# A helical minibinder against a phage protein

## The starting interface

The starting design was a 71-residue minibinder that lay against its target, a phage protein, mainly through helix 3.

Target sequence: MSKRTDNFIYFCKYYFSDYLPSLGIEVLNHNETSHGTMEGVKTYYIANILYEGQELTITIDLEEFNNATSMHNMLEIVNKHTYNCMFMYDMDTHSTKDIDDFFKLMYF

Starting design: LSPEVLRYRDRVLALSRDPNMSIREAHERMQRIYDDLVRRFAGDDSPAFRRFVFRLREFIRLVKILAIAFD

Binder Leu62 and Leu66 sat on a hydrophobic surface formed by target Phe11, Tyr14, Tyr15, Tyr19, Met71, Met74 and Leu75. Helix 1 reached target His72 and Phe108, while Ile23 of helix 2 rested on target Met71. All structures and binding outcomes described here were computed, not measured. Each mutant was made from, and compared with, the best design so far.

## Helix 1 and the hydrophobic face of helix 3

L13P left predicted binding unchanged. The leucine in helix 1 had rested against target Phe108, whereas proline made no lasting contact, suggesting that this interaction was dispensable.

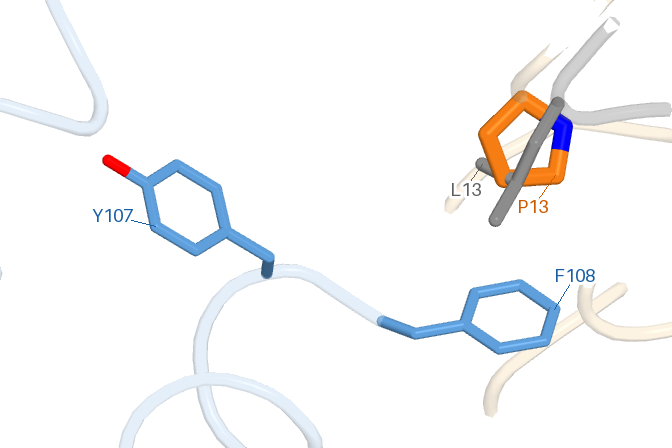
L13P beside target Tyr107 and Phe108, with the old side chain in gray, the new one in orange and target residues in blue. Throughout, dashed lines are the polar contacts of just the one model drawn; only those that persist from model to model count as bonds in the text.

F70Y gave neither a predicted gain nor a loss. At the end of helix 3, the ring stayed on target Met74 and exchanged packing against Arg4 and Phe8 for Asn7 and Phe65. A new hydrogen bond to the backbone of target Phe8 brought no evident net benefit.

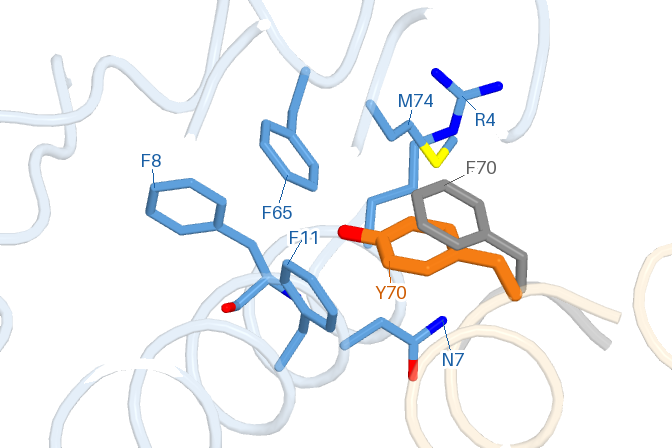
F70Y with target Arg4, Asn7, Phe8, Phe65 and Met74.

With L66K, the design was far less likely to bind, by the model. The leucine had nestled among target Phe11, Met71, Met74 and Leu75, and the mutant could not be placed reliably. Burying a charge among these nonpolar side chains was probably too costly.

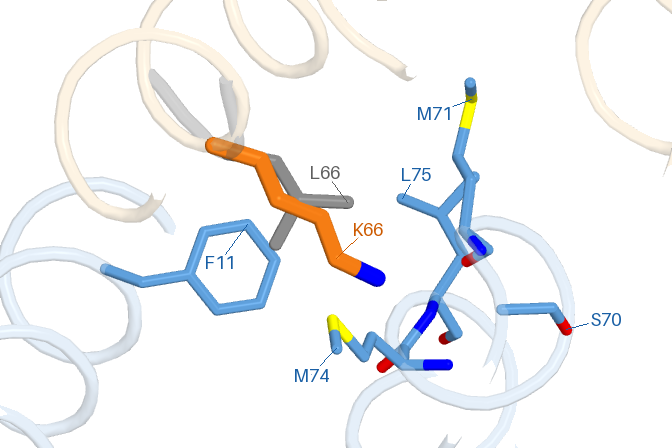
L66K, laid onto the earlier design's pose, with target Phe11, Met71, Met74 and Leu75.

Predicted affinity held steady with S16N. The serine in helix 1 had only grazed the target, while asparagine lay against target Met71 and His72 and hydrogen-bonded to the latter. The cost of stripping water from the amide may have offset that bond.

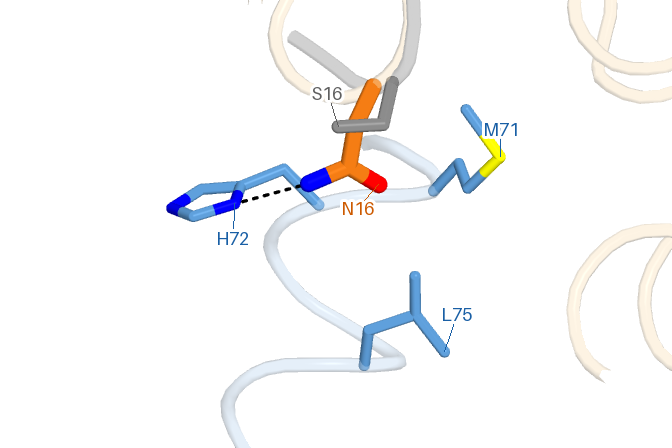
S16N near target Met71, His72 and Leu75.

R55F/L62M left the modelled interaction about as strong as before. Binder Met62 kept the leucine's partners, target Phe11, Tyr14, Tyr15, Tyr19 and Leu75, as suits a flexible nonpolar residue of similar size. Binder position 55 moved from target Leu105 to Leu23. Elsewhere, contacts with target Phe108 were lost and others formed with Phe65, Met71 and Met106.

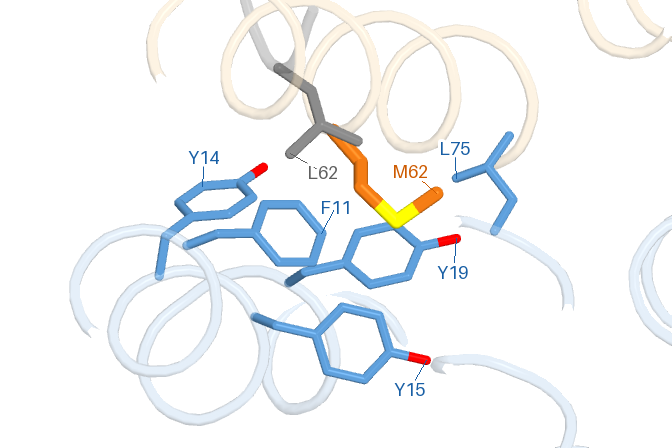
L62M among target Phe11, Tyr14, Tyr15, Tyr19 and Leu75.

F54S/L62F produced a large predicted loss. Binder Phe54 had touched target Ser22 and binder Leu62 had filled the aromatic pocket, but no dependable arrangement emerged for the mutant. Crowding by the new ring, removal of the old one, or both could have been responsible.

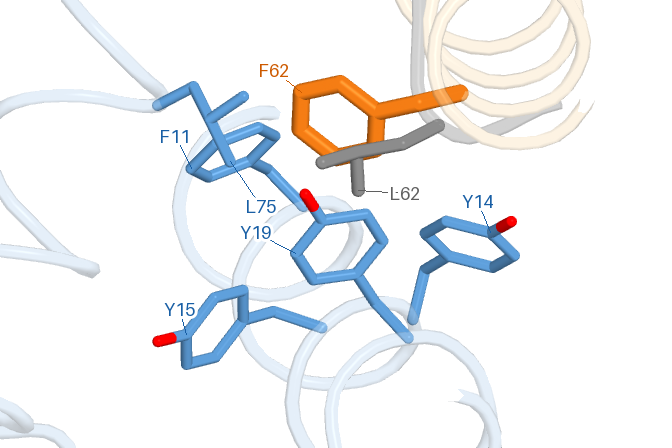
L62F among target Phe11, Tyr14, Tyr15, Tyr19 and Leu75.

## Around target Met71 and Phe108

L15I made no appreciable difference to predicted binding. Either side chain at this helix 1 position merely brushed target Met71. Elsewhere, binder Ala26 reached that methionine, and some contacts with target Leu105 and Phe108 lapsed.

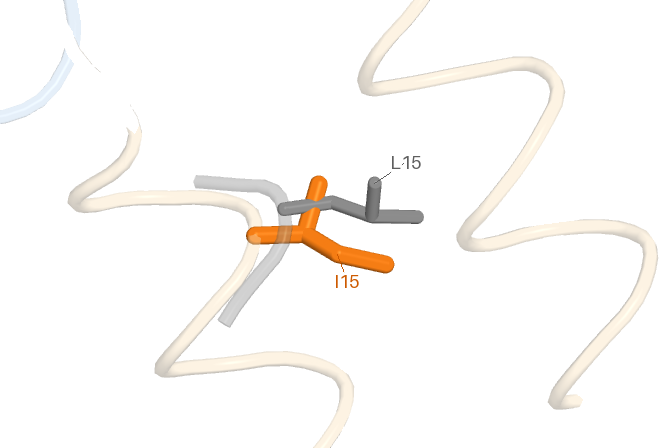
L15I, with no target residue near enough to be drawn.

Predicted affinity decreased with I23T. Threonine still touched target Met71 from helix 2, although binder Arg55 parted from target Leu105. A smaller, more polar side chain was probably a poorer partner for methionine.

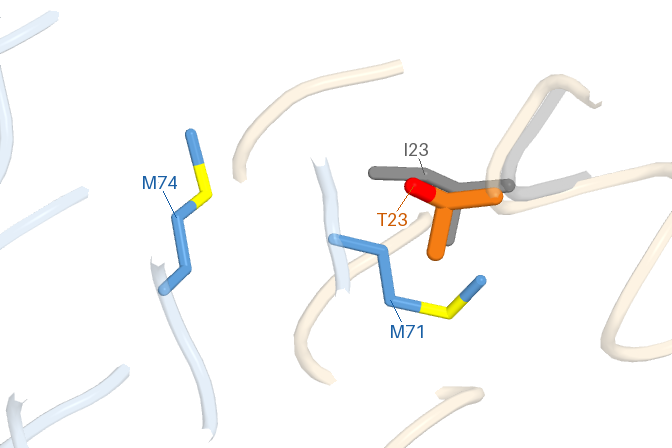
I23T beside target Met71 and Met74.

The modelled interaction became much weaker with I23E/F59L. Binder Glu23 remained against target Met71, placing a charge by a nonpolar group. In helix 3, position 59 kept target Phe108 but lost Leu75, and binder Phe52 also reached Phe108. This mutant alone could not separate the two effects.

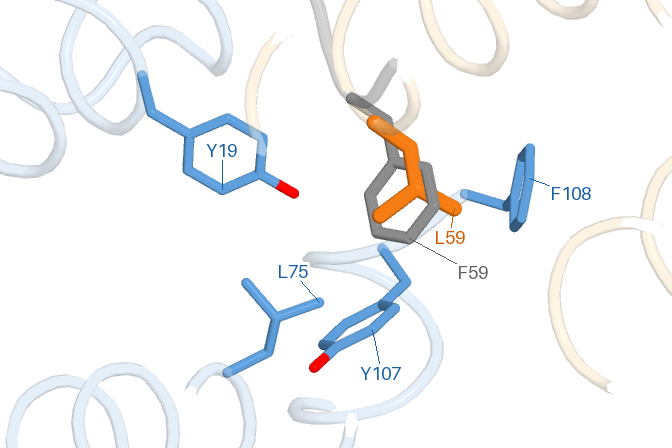
F59L with target Tyr19, Leu75, Tyr107 and Phe108.

L13D improved predicted binding, and this mutant replaced the start as the best design so far. Aspartate gave up the leucine's contact with target Phe108, while distant binder Phe70 gained one with target Phe65. Proline had shed the same contact without benefit, so its removal did not explain the gain. An effect of the negative charge was possible.

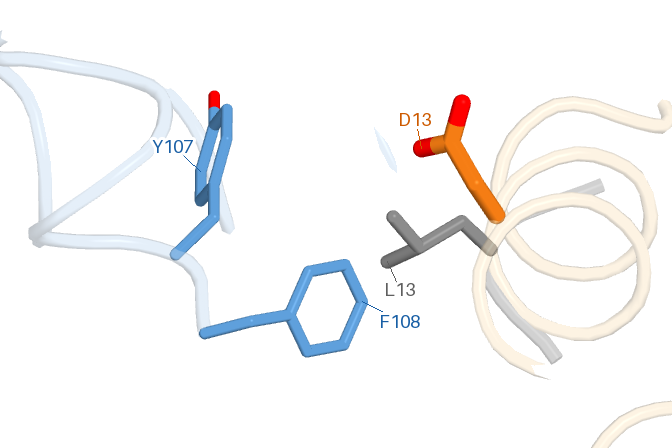
L13D beside target Tyr107 and Phe108.

R9N/L66I sharply reduced predicted binding. Binder Arg9 had lain on target Phe108 and binder Leu66 between target Phe11 and the Met71 helix, but the mutant had no well-defined placement. Branching close to the backbone may have made isoleucine a poor fit, although the loss of arginine could also have mattered.

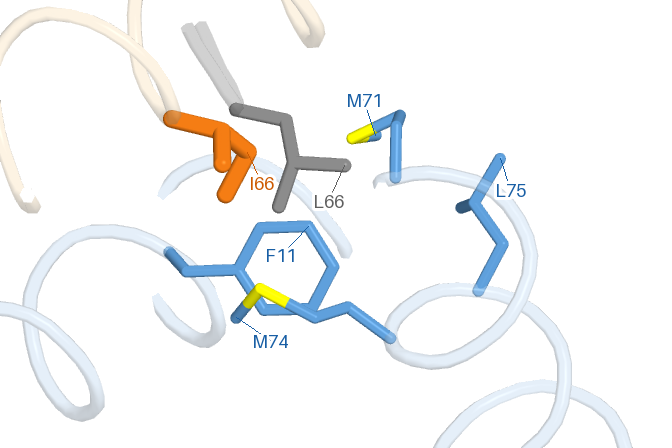
L66I with target Phe11, Met71, Met74 and Leu75.

F59L on its own left predicted affinity essentially the same. Leucine again retained target Phe108 and lost Leu75, and binder Leu66 drew away from target Met71. This tolerance pointed to I23E as the main cause of the loss in I23E/F59L, with the caveat that Asp13 was now present in the binder.

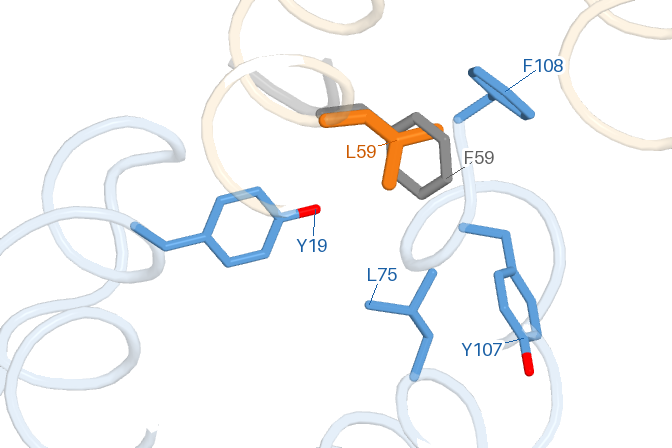
F59L near target Tyr19, Leu75, Tyr107 and Phe108.

## The margins at target Tyr10, His72 and Asp101

I65H made the design more likely to bind, by the model, and was carried forward with L13D. Isoleucine in helix 3 had contacted target Tyr10, Phe11 and Tyr14, and histidine kept only the tyrosines, which its polar ring may have suited better. New packing elsewhere could also have contributed, as binder Arg9, Ala26 and Arg55 met target Leu105, Met71 and Phe102, respectively.

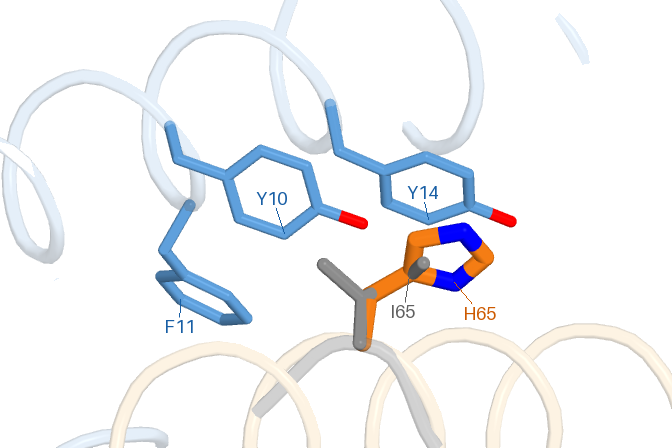
I65H with target Tyr10, Phe11 and Tyr14.

S16E/F70A gave a predicted gain, and both substitutions joined the best design so far. Binder Ser16 had by then been linked to target His72 by a hydrogen bond between backbones. Glutamate hydrogen-bonded to that histidine and also lay against it and target Leu75. Binder Ala70 relinquished the ring's contacts with target Asn7, Phe65 and Met74. The longer reach of glutamate was a plausible explanation, but neither substitution was tested alone.

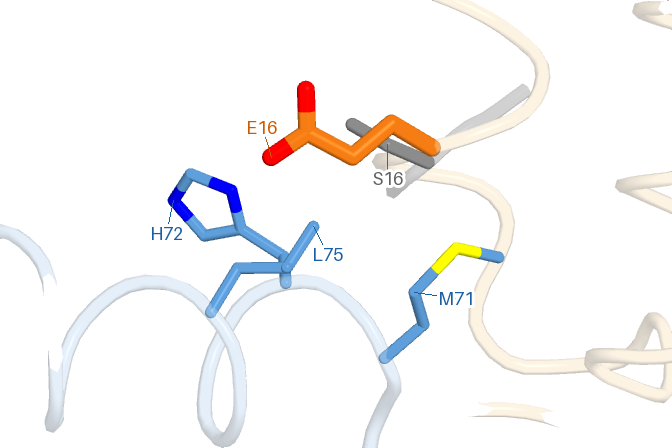
S16E near target Met71, His72 and Leu75.

Predicted binding was unchanged by R51A, which was not retained. Alanine removed a salt bridge from helix 3 to target Asp101, while binder Arg55 gained a hydrogen bond to the backbone of target Leu105. The ion pair may have contributed little, as is common near solvent, or the new bond may have compensated.

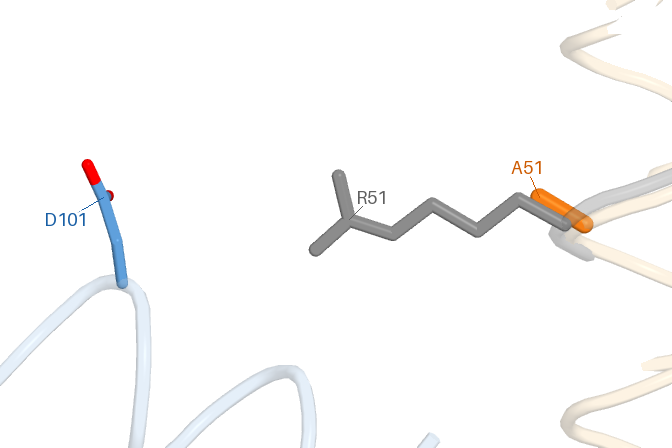
R51A beside target Asp101.

## The middle of helix 3

Predicted affinity fell steeply with F54S/L62W. The model found no trustworthy complex to replace the one with binder Phe54 on target Ser22 and binder Leu62 in the aromatic pocket. A size limit at position 62 would fit the tolerance of methionine and the losses with both rings. However, both ring mutants also carried F54S, which remained a possible cause.

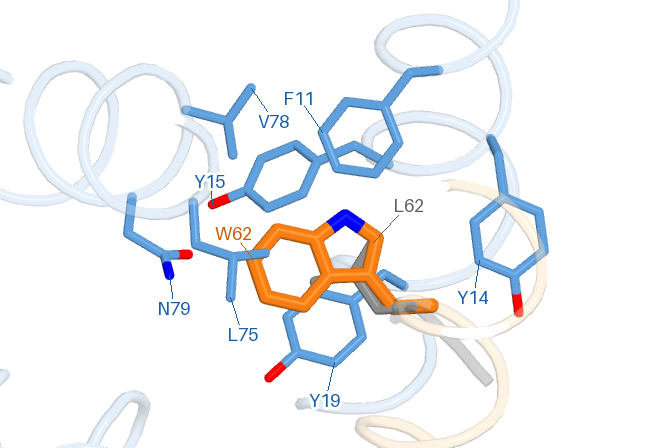
L62W, laid onto the earlier design's pose, with target Phe11, Tyr14, Tyr15, Tyr19 and Leu75.

L56V caused a large predicted loss. The leucine had made only glancing contact with target Leu105, yet the mutant's position on the target became uncertain, so the contacts offered no explanation. Valine favors helices less than leucine does and may have disturbed the binder's own fold.

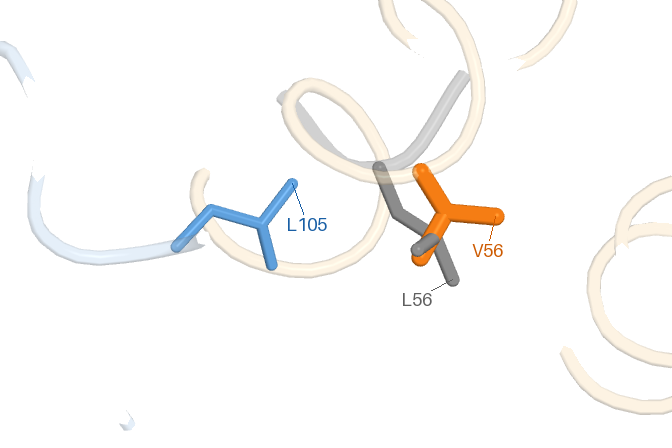
L56V, laid onto the earlier design's pose, with target Leu105.

## The interface as a whole

The best design overall was L13D/S16E/I65H/F70A. Its interface was predicted with confidence, and it was far more likely to bind than the starting design, by the model.

Final design: LSPEVLRYRDRVDALERDPNMSIREAHERMQRIYDDLVRRFAGDDSPAFRRFVFRLREFIRLVKHLAIAAD

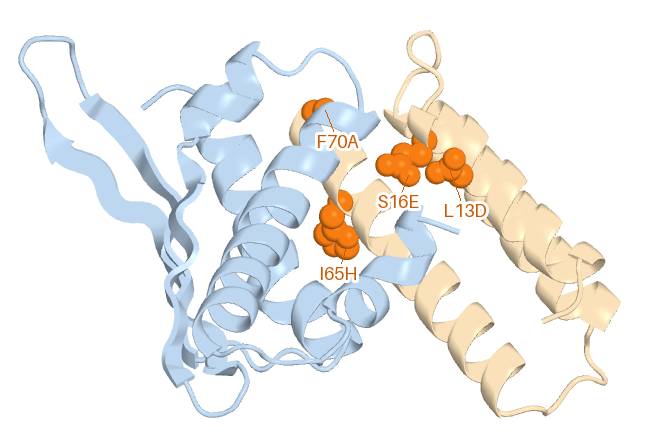
The final complex, with the target in pale blue, the binder in pale orange and the side chains of L13D/S16E/I65H/F70A as orange spheres.

The predictions favored a helix presenting medium-sized nonpolar side chains to the surface around target Phe11 and Leu75: leucine at binder position 66, and leucine or possibly methionine at 62. They also favored hydrophobic binder Ile23 against target Met71. Around this core, polar binder residues did well, namely His65 by target Tyr10 and Tyr14, Asp13 with no lasting target contact, and Glu16 at target His72 when paired with binder Ala70. The binder did not appear to need the Arg51 salt bridge or a ring at position 59 or 70.

The predictions argued against lysine at binder position 66, polar or charged residues at 23, and valine at 56 despite its marginal contact. Large rings at 62 combined with F54S, and L66I combined with R9N, were likewise changes to avoid.